The target is small ribosomal subunit protein uS10, from Protostomia.

Target sequence: MASISDKPEKPSEAQENKIRVKMTSQNVQSLEKVSSDLIEAAHKIGIAIKGPARLPTKTLRITTRKTPCGEGSKTWDHFQMRIHKRVLNMLCPANMIKEITHIYISPDVNVEVTML

Starting antibody Fv, numbered sequentially along each chain: VH: QVQLQQSGAELVKPGASVKLSCKASGYTFTSDDMQWVKQRPGQGLEWIGEIVPQYGAANYNQKFKGKATLTVDTSSSTAYMQLSSLTSEDSAVYYCANLEYDDDYWGQGTTLTVSS VL: DVVMTQTPLSLPVSLGDQASISCRSSQSLLDDEGDYFLHWYLQKPGQSPKLLIYKGDERASGVPDRFSGSGSGTDFTLKISRVEAEDLGVYFCSQDLENEITFGGGTKLEIK

Predicted complex (target, then binder):
């Protein structure tokens, strides 16, 4: 009779995606604030969340000329940047990601969301 | 699908240089760092270095400074490793890998044979 | 430089046995927040390595629960509760605490 399917063919309802939120910044305090705000937002809407996991801090060495051309002396500067990283893993439908990322994100924090 | 596709096997003479490539797809190339790993037969895995595509900067294992040079072309999502002054000690399988956190992605490996 | 010492070099087992692999680091792999930067990989013959355990005790996606990691400080252990044929290969520990990755020398898990 009715061919309306009873089977769960709504993948978004039965499908949870592993979502990775990677946050990077030179400013540890801003990074931790954004991380905790995302975790709080995820808890408020009942999303399973794991983290924050700390990734190794990357120290980048950048070499530039110390001065514009001066007579007889040319030297190089070595600057270090320390890049801090945190990862949150979530198990949720993809459409809910916009809900939890609707927070203030400090401009010095880069946030990348990846569906796994 | 994340994929790391490496260039084909190389047979080169001692003293030459070679440039190996690793083309990434399935993720935002600049969001994750790329690792390079050497594996000689009967020996373990040896980390060569990493390239940080966001900044175009590399970190090297001290053993490989002067031997390996890591670069990227972000427009083609391709990482490169140049090996110089080749000797038989450089004969190995070379992997590119994304080892950021709880998921890893490895290229299929490129076999380099340095033979007189 | 962090040195990773892995034992044994070869571990013959019978299918169904428990296996235990040790990894020791020359310095602590614990960061300021209590995370361990110690990972385990399996390389099956003819294949690239694959992550099994990250951060000391967390299983990577798709890794069966017969694999477990433990340890603290500088001493880490990978255990396989019931070895299956698909588990054979070379196991590597690694550390990535700061700027460098260092691998252990590997442990070949093989059938008696």
């Amino acid at each position: 009779m009715a061919s309306i399917s009873d089977k769960p063919e709504k993948p978004s309802e039965a499908q949870e995606n592993k979502i990775r939120v990677k946050m990077t910044s030179q400013n540890v305090q801003s990074l931790e604030k954004v991380s905790s705000d995302l975790i709080e937002a995820a808890h408020k809407i009942g999303i399973a969340i794991k983290g924050p996991a700390r990734l190794p801090t990357k120290t980048l060495r950048i070499t530039t000329r110390k001065t514009p051309c001066g007579e007889g002396s040319k030297t190089w500067d070595h600057f270090q940047m320390r890049i801090h990283k945190r990862v949150l893993n979530m198990l949720c439908p993809a459409n809910m990601i916009k809900e939890i990322t609707h927070i203030y994100i400090s401009p010095d924090v880069n946030v990348e969301v990846t569906m796994l | 699908q994340v994929q790391l596709q490496q260039s084909g096997a190389e047979l080169v003479k001692p003293g030459a240089s070679v440039k190996l490539s690793c083309k990434a797809s399935g993720y935002t190339f600049t969001s994750d760092d790329m690792q390079w790993v050497k594996q000689r037969p009967g020996q373990g895995l040896e980390w060569i270095g990493e390239i940080v595509p966001q900044y175009g900067a590399a970190n090297y294992n001290q053993k490989f400074k002067g031997k390996a040079t890591l670069t990227v072309d972000t427009s083609s999502s391709t990482a490169y490793m140049q090996l110089s002054s080749l000797t038989s000690e450089d004969s190995a399988v070379y992997y590119c890998a994304n080892l950021e956190y709880d998921d890893d992605y490895w290229g299929q490996g490129t076999t380099l044979t340095v033979s007189s | 430089d962090v040195v990773m010492t892995q034992t044994p070099l070869s571990l013959p087992v019978s299918l169904g046995d428990q296996a235990s692999i040790s990894c020791r680091s020359s310095q602590s792999l614990l960061d300021d927040e209590g995370d361990y930067f110690l990972h385990w990989y399996l390389q099956k013959p003819g294949q690239s390595p694959k992550l099994l355990i990250y951060k000391g005790d967390e299983r990577a996606s798709g890794v069966p629960d017969r694999f477990s990691g433990s340890g603290s400080g500088t001493d880490f252990t990978l255990k396989i509760s019931r070895v299956e044929a698909e588990d054979l290969g070379v196991y590597f520990c690694s550390q990535d605490l700061e700027n460098e990755i260092t691998f252990g020398g590997g442990t070949k898990l093989e059938i008696k």

All structures and binding outcomes here are computed from models of the interface, and none has been measured.

## Step 1: Heavy-chain Ser31

Problem: Heavy-chain Ser31 rests against target Glu112, and its backbone hydrogen-bonds to target Lys22. What does Ser31→Glu do to the starting design?

Solution: Computed binding drops sharply. The model cannot place the variant reliably, so there are no new contacts to read. A likely cause is repulsion between the new carboxylate and Glu112. The starting design remains the working design.

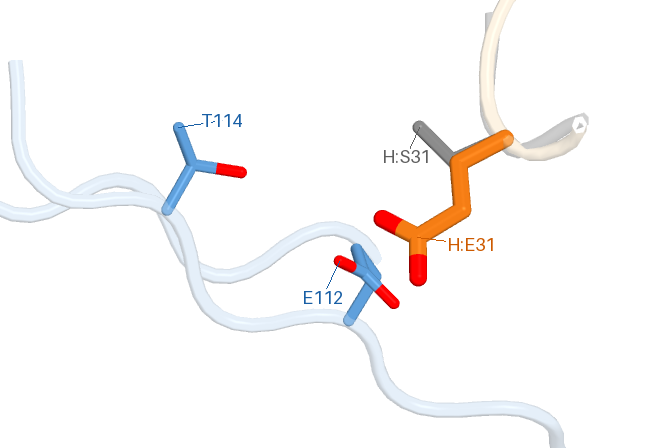
Heavy-chain Ser31→Glu is laid onto the earlier pose near target Glu112 and Thr114, with the old side chain gray, the new one orange and target residues blue. Here and below, any dashes link polar atoms that lie close in one sampled model; the text follows the consensus of the predictions, so the two can differ.

## Step 2: Heavy-chain Glu50, Tyr101 and Tyr105

Problem: Heavy-chain Glu50 forms a salt bridge with target Lys58, Tyr101 lies against target Ala53, Leu55 and Val87, and Tyr105 makes no lasting contact. How do Glu50→Leu, Tyr101→Arg and Tyr105→Gln fare together?

Solution: The variant is expected to be a much weaker binder, and it is dropped. No dependable complex emerges. Leucine cannot pair with a lysine's charge, and arginine brings positive charge to a nonpolar patch among basic residues. Either could hurt, but the blame cannot be divided.

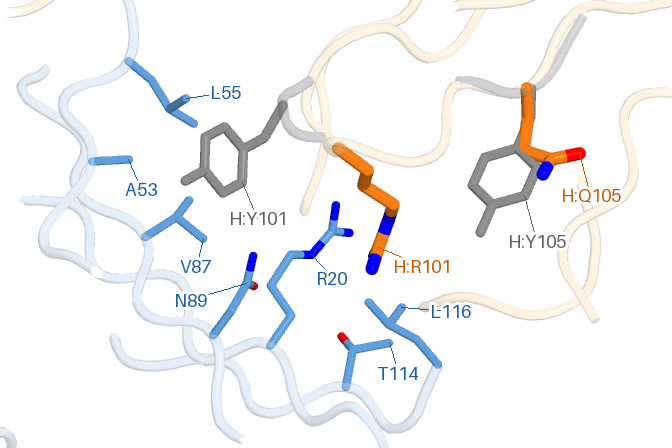
Heavy-chain Tyr101→Arg and Tyr105→Gln are overlaid on the earlier pose, with target residues including Arg20, Ala53, Leu55 and Val87.

## Step 3: Heavy-chain Ser31

Problem: Heavy-chain Ser31 still sits between target Lys22 and Glu112. What follows from Ser31→His?

Solution: The prediction is essentially unchanged, so serine stays. Histidine keeps the backbone bond to Lys22, leans on Glu112 and adds a hydrogen bond to it. Since a ring fits here, glutamate's trouble in step 1 was probably charge more than size.

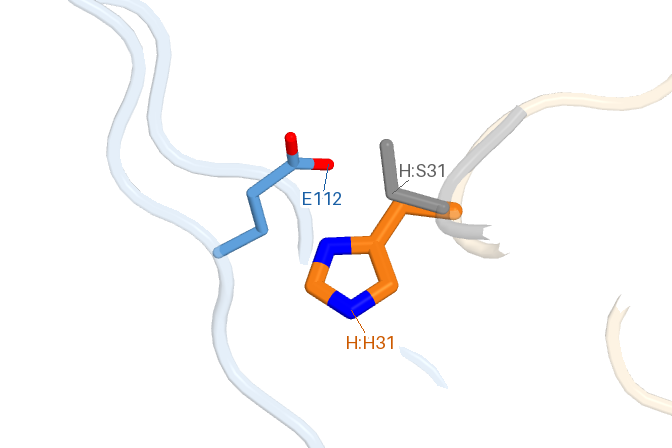
Heavy-chain Ser31→His is shown beside target Glu112.

## Step 4: Light-chain Phe37

Problem: The ring of light-chain Phe37, in CDR-L1, covers target Leu55 and Pro56. How does the design respond to Phe37→Glu?

Solution: This mutation is predicted to weaken binding greatly and is not kept. Its position on the target is too uncertain to describe. Although target Arg54 is nearby, the immediate partners are nonpolar, and burying a carboxylate against them is probably costly.

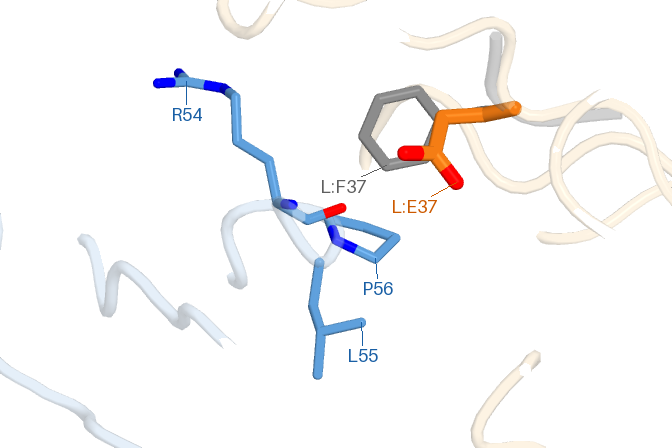
Light-chain Phe37→Glu is laid onto the earlier pose by target Arg54, Leu55 and Pro56.

## Step 5: Heavy-chain Tyr101 and Asp103, light-chain Asp96

Problem: Heavy-chain Tyr101 meets target Ala53, Leu55 and Val87, heavy-chain Asp103 grazes target Leu116, and light-chain Asp96 touches target Pro56. What is the effect of heavy-chain Tyr101→Asn and Asp103→Asn with light-chain Asp96→Leu?

Solution: The variant comes out far behind in the prediction and is set aside. The model finds no convincing arrangement for it. It gives up a broad nonpolar surface as well as negative charge facing a basic target, and either loss could matter.

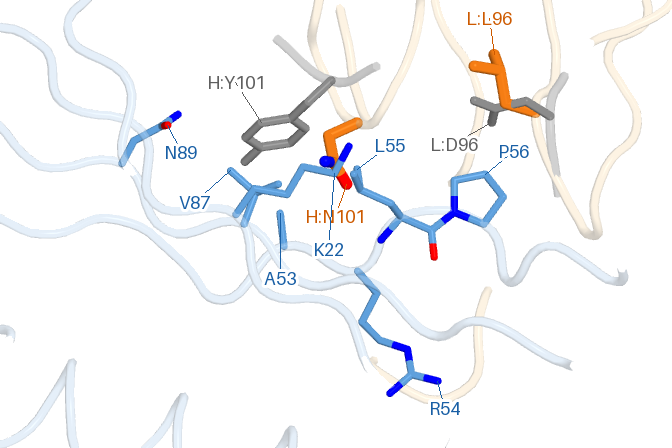
Heavy-chain Tyr101→Asn and light-chain Asp96→Leu are overlaid on the earlier pose, with target residues including Ala53, Leu55, Pro56 and Val87.

## Step 6: Heavy-chain Glu100, light-chain Leu97 and Asn99

Problem: Heavy-chain Glu100 forms salt bridges with target Lys22 and Lys85. Light-chain Leu97 brushes target Pro56, while light-chain Asn99 lies against target Thr59 and hydrogen-bonds to its backbone. Where do heavy-chain Glu100→Lys and light-chain Leu97→His and Asn99→Glu lead?

Solution: Computed binding goes down steeply, leaving the working design as it was. No trustworthy pose is available. The charge reversal is the natural suspect, since it sets a lysine among lysines, but the light-chain mutations may contribute.

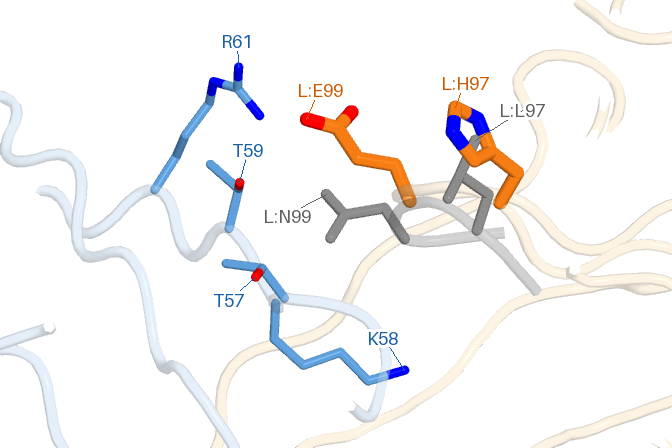
Light-chain Asn99→Glu and Leu97→His are shown with target Thr57, Lys58, Thr59 and Arg61.

## Step 7: Heavy-chain Tyr101

Problem: Heavy-chain Tyr101, in CDR-H3, spans target Ala53, Leu55 and Val87. What happens with Tyr101→Leu alone?

Solution: Predicted binding holds about level, and tyrosine is retained. Leucine reaches Ala53 and Val87 but not Leu55. Elsewhere, heavy-chain Asp103 gains salt bridges to target Lys18 and Arg20, and light-chain Tyr54 hydrogen-bonds to target Lys50. These may offset the smaller footprint. A nonpolar side chain seems sufficient here, even without a ring.

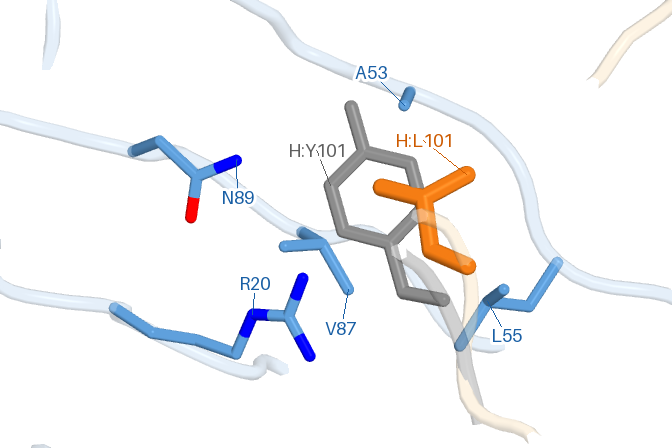
Heavy-chain Tyr101→Leu is shown among target Arg20, Ala53, Leu55, Val87 and Asn89.

## Step 8: Heavy-chain Val52

Problem: Heavy-chain Val52, in CDR-H2, touches target Leu60. What does Val52→Leu change?

Solution: The variant is expected to be a stronger binder and becomes the working design. Leucine keeps the Leu60 contact and also reaches target Lys58, while light-chain Asp32 gains a salt bridge to target Arg54. The longer side chain probably fills space better, since a lysine's hydrocarbon stem offers nonpolar surface too.

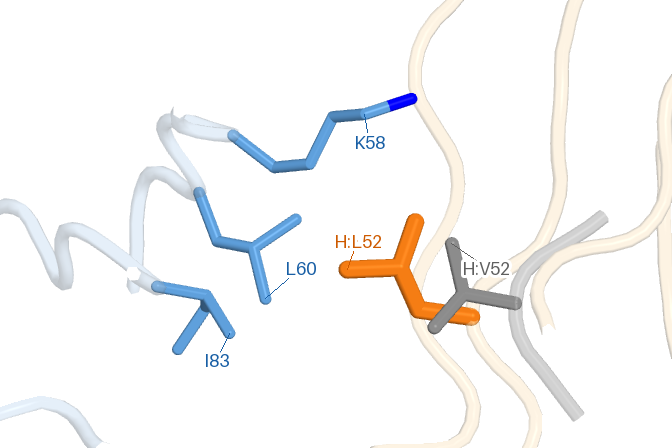
Heavy-chain Val52→Leu is shown with target Lys58, Leu60 and Ile83.

## Step 9: Light-chain Asp96

Problem: In the working design, now carrying heavy-chain Leu52, light-chain Asp96 sits against target Pro56. How does Asp96→Tyr compare?

Solution: It comes out behind in the prediction, so aspartate stays. Tyrosine keeps Pro56 and adds both packing and a hydrogen bond with target Lys58, but light-chain Asp31 loses its salt bridge to target Arg54. That loss, or the removal of negative charge, may outweigh the local gains.

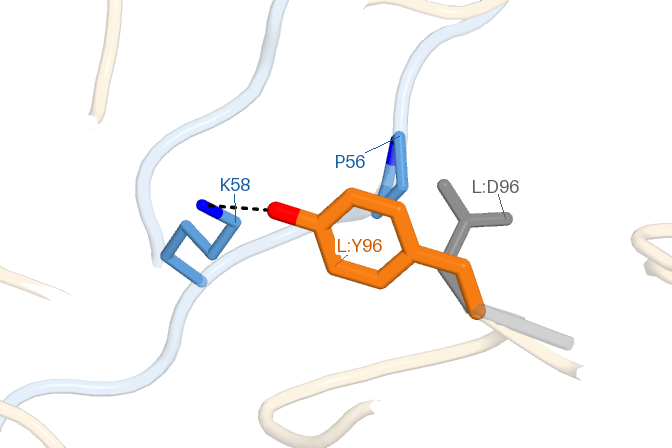
Light-chain Asp96→Tyr is shown beside target Pro56 and Lys58.

## Step 10: Heavy-chain Ser31 and Asp102, light-chain Glu100

Problem: In the working design, heavy-chain Ser31 hydrogen-bonds to target Glu112 and, through its backbone, to target Lys85. Heavy-chain Asp102 pairs with target Arg20, and light-chain Glu100 has no regular partner. What comes of heavy-chain Ser31→Ala and Asp102→Leu with light-chain Glu100→Ser?

Solution: Computed binding goes up, and all three mutations join heavy-chain Leu52 in the working design. Leu102 nestles against target Lys50, Val87, Leu88 and Asn89. Ala31 touches Glu112 and bonds through its backbone to target Lys22, while Ser100 stays clear of the target.

Heavy-chain Asp32 picks up Arg20, and heavy-chain Tyr101 trades Val87 for target Arg54 and Pro56. Salt bridges disappear between heavy-chain Glu100 and Lys85 and between light-chain Asp32 and Arg54. The leucine's new packing is a plausible source of the gain, though no mutation is tested alone.

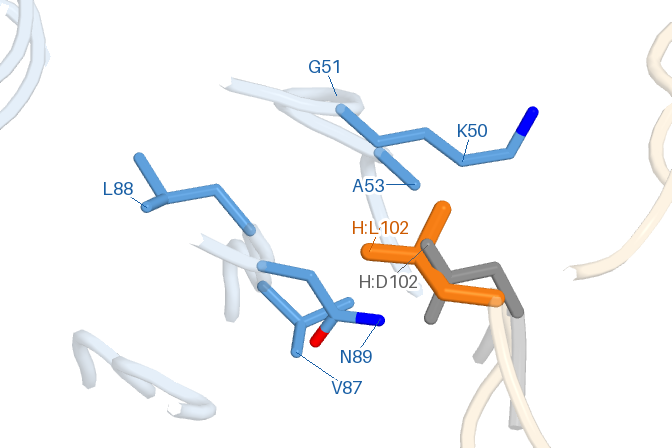
Heavy-chain Asp102→Leu is shown with the old binder laid onto the new pose, near target Lys50, Val87, Leu88 and Asn89.

## Step 11: Light-chain Asp96

Problem: Light-chain Asp96 still contacts target Pro56 in the updated working design. What does Asp96→Tyr do in this setting?

Solution: Here it is predicted to weaken binding greatly, and it is discarded. Tyrosine again touches Pro56 and Lys58, hydrogen-bonding to the latter. Other light-chain contacts appear, including a salt bridge from Glu33 to target Arg86. However, heavy-chain Tyr101 loses target Ala53 and Arg54, and heavy-chain Leu102 loses target Leu88. The light chain's gains seem to come at the expense of CDR-H3.

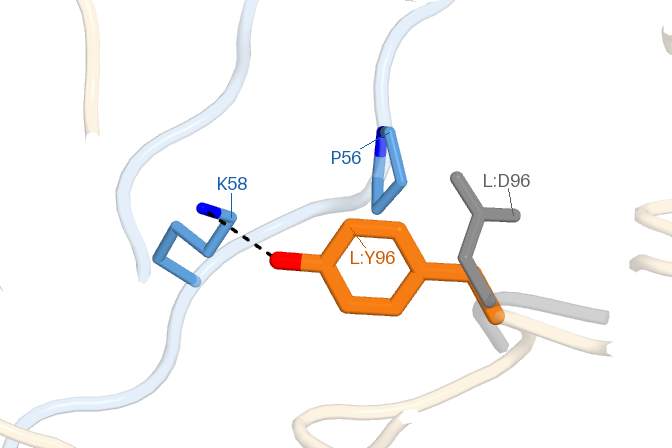
Light-chain Asp96→Tyr is shown in the updated design with target Pro56 and Lys58.

## Step 12: Light-chain Leu29

Problem: Light-chain Leu29 belongs to CDR-L1 but makes no consistent contact with the target. What is the result of Leu29→Ile?

Solution: Computed binding hardly moves, and leucine is kept. Isoleucine also stays off the target, so this swap between similar side chains probably leaves the binding surface intact.

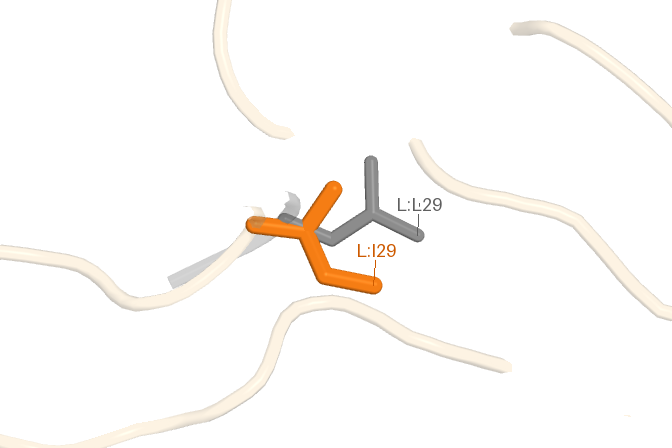
Light-chain Leu29→Ile is shown with no target residue close enough to draw.

## Step 13: Light-chain Asp96

Problem: Light-chain Asp96 lies against target Pro56. How does Asp96→Asn, which keeps the shape and removes the charge, turn out?

Solution: The variant is expected to be a far weaker binder and is not adopted. Asparagine still touches Pro56. Light-chain Glu33 gains a salt bridge to target Arg86, and heavy-chain Tyr101 loses target Ala53. These small changes do not explain so large a drop. Bulk cannot be the cause, so the aspartate's charge may matter, either by attracting the basic target or by organizing nearby loops.

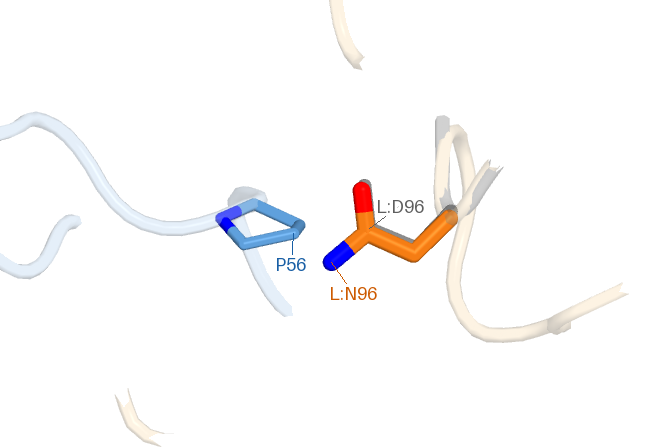
Light-chain Asp96→Asn is shown next to target Pro56.

## Step 14: Heavy-chain Tyr55

Problem: Heavy-chain Tyr55, in CDR-H2, lies across target Leu60, Met81 and Ile83. What does the model make of Tyr55→Arg?

Solution: Predicted binding falls a long way, so tyrosine remains. Arginine finds no stable partner, the antibody settles differently on the target, and heavy-chain Thr28 and Ala31 lose target Glu112. The ring probably serves as a hydrophobic anchor that a charged, flexible side chain cannot replace.

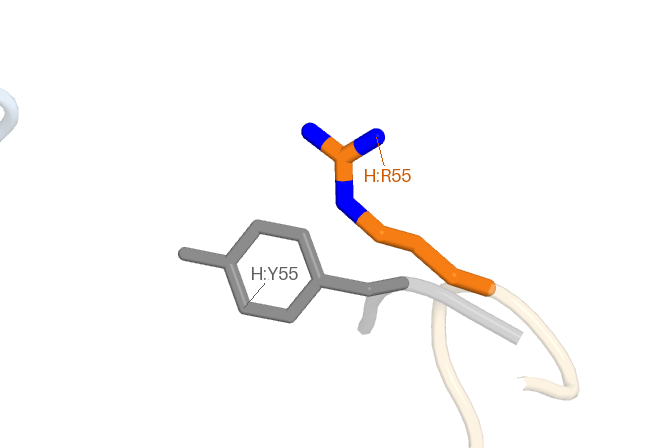
Heavy-chain Tyr55→Arg is shown with the old binder laid onto the new pose and no target residue near enough to draw.

## Step 15: Heavy-chain Leu102, light-chain Phe37 and Asp96

Problem: Heavy-chain Leu102 contacts target Lys50, Val87, Leu88 and Asn89, while light-chain Phe37 and Asp96 both touch target Pro56. How do heavy-chain Leu102→Gln and light-chain Phe37→Leu and Asp96→Thr perform together?

Solution: The combination comes out far behind in the prediction and is dropped. Gln102 offers only a hydrogen bond to Asn89, Leu37 keeps Pro56, and Thr96 scarcely reaches it. The light chain gains salt bridges to target Arg82 and Arg86, but heavy-chain Thr28, Tyr101 and Asp103 each lose an interaction. Reduced nonpolar packing and the missing Asp96 charge are both plausible causes.

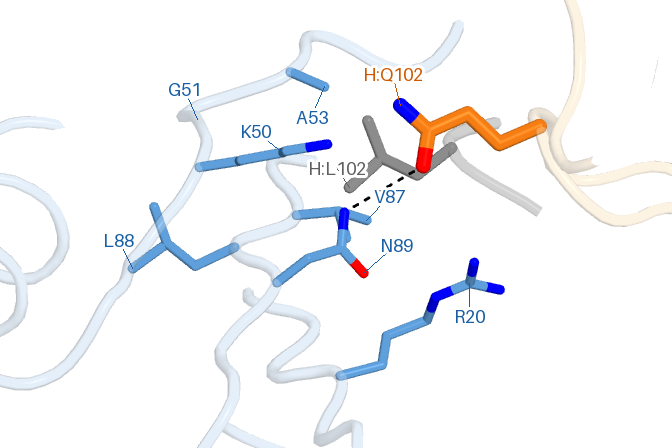
Heavy-chain Leu102→Gln is shown with target residues including Lys50, Val87, Leu88 and Asn89.

## The final design and what the target favors

The best design overall is the one from step 10, carrying heavy-chain Ser31→Ala, Val52→Leu and Asp102→Leu and light-chain Glu100→Ser. It is predicted to bind more strongly than the starting design, and its interface is modelled with moderate confidence.

Final sequences: VH: QVQLQQSGAELVKPGASVKLSCKASGYTFTADDMQWVKQRPGQGLEWIGEILPQYGAANYNQKFKGKATLTVDTSSSTAYMQLSSLTSEDSAVYYCANLEYLDDYWGQGTTLTVSS VL: DVVMTQTPLSLPVSLGDQASISCRSSQSLLDDEGDYFLHWYLQKPGQSPKLLIYKGDERASGVPDRFSGSGSGTDFTLKISRVEAEDLGVYFCSQDLENSITFGGGTKLEIK

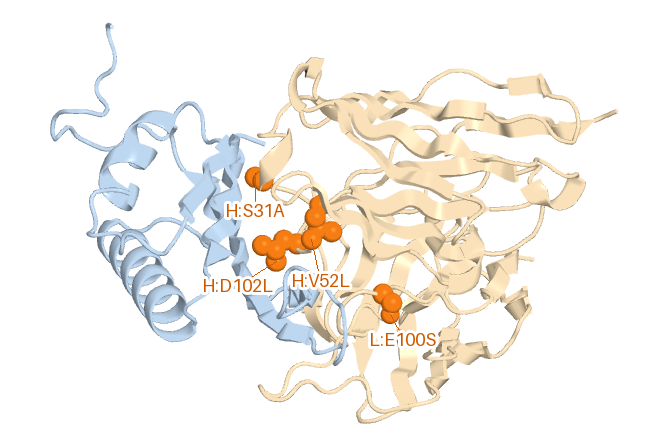
The whole final complex is shown with the target pale blue, the binder pale orange and side chains that differ from the start as orange spheres.

The predictions favor nonpolar side chains on the target's hydrophobic patches. Heavy-chain Tyr55 covers target Leu60, Met81 and Ile83, and light-chain Phe37 meets target Pro56. Heavy-chain Tyr101 lies along target Ala53 to Pro56, and leucine did about as well at that position in the starting design. Heavy-chain Leu102 sits by target Val87 and Leu88, though its benefit was never isolated. Leucine is also favored over valine at heavy-chain 52, even though it shows no direct contact in the final model.

Around these patches, the models favor acids facing the target's basic residues. On the heavy chain, Asp32 pairs with target Arg20 and Lys22, Asp33 with Lys85, Glu50 with Lys58, Glu100 with Lys22 and Asp103 with Lys18. Light-chain Glu33 and Asp35 pair with target Arg54. Light-chain 96 is best left as aspartate, since every variant replacing it is predicted to bind more weakly. Beside target Glu112, heavy-chain 31 accepts serine, histidine or alanine.

The predictions argue against an acid next to Glu112, against charged replacements for heavy-chain Tyr55 or light-chain Phe37, and probably against positive charge facing the target's lysines. They also warn against adding local contacts at the cost of the CDR-H3 packing.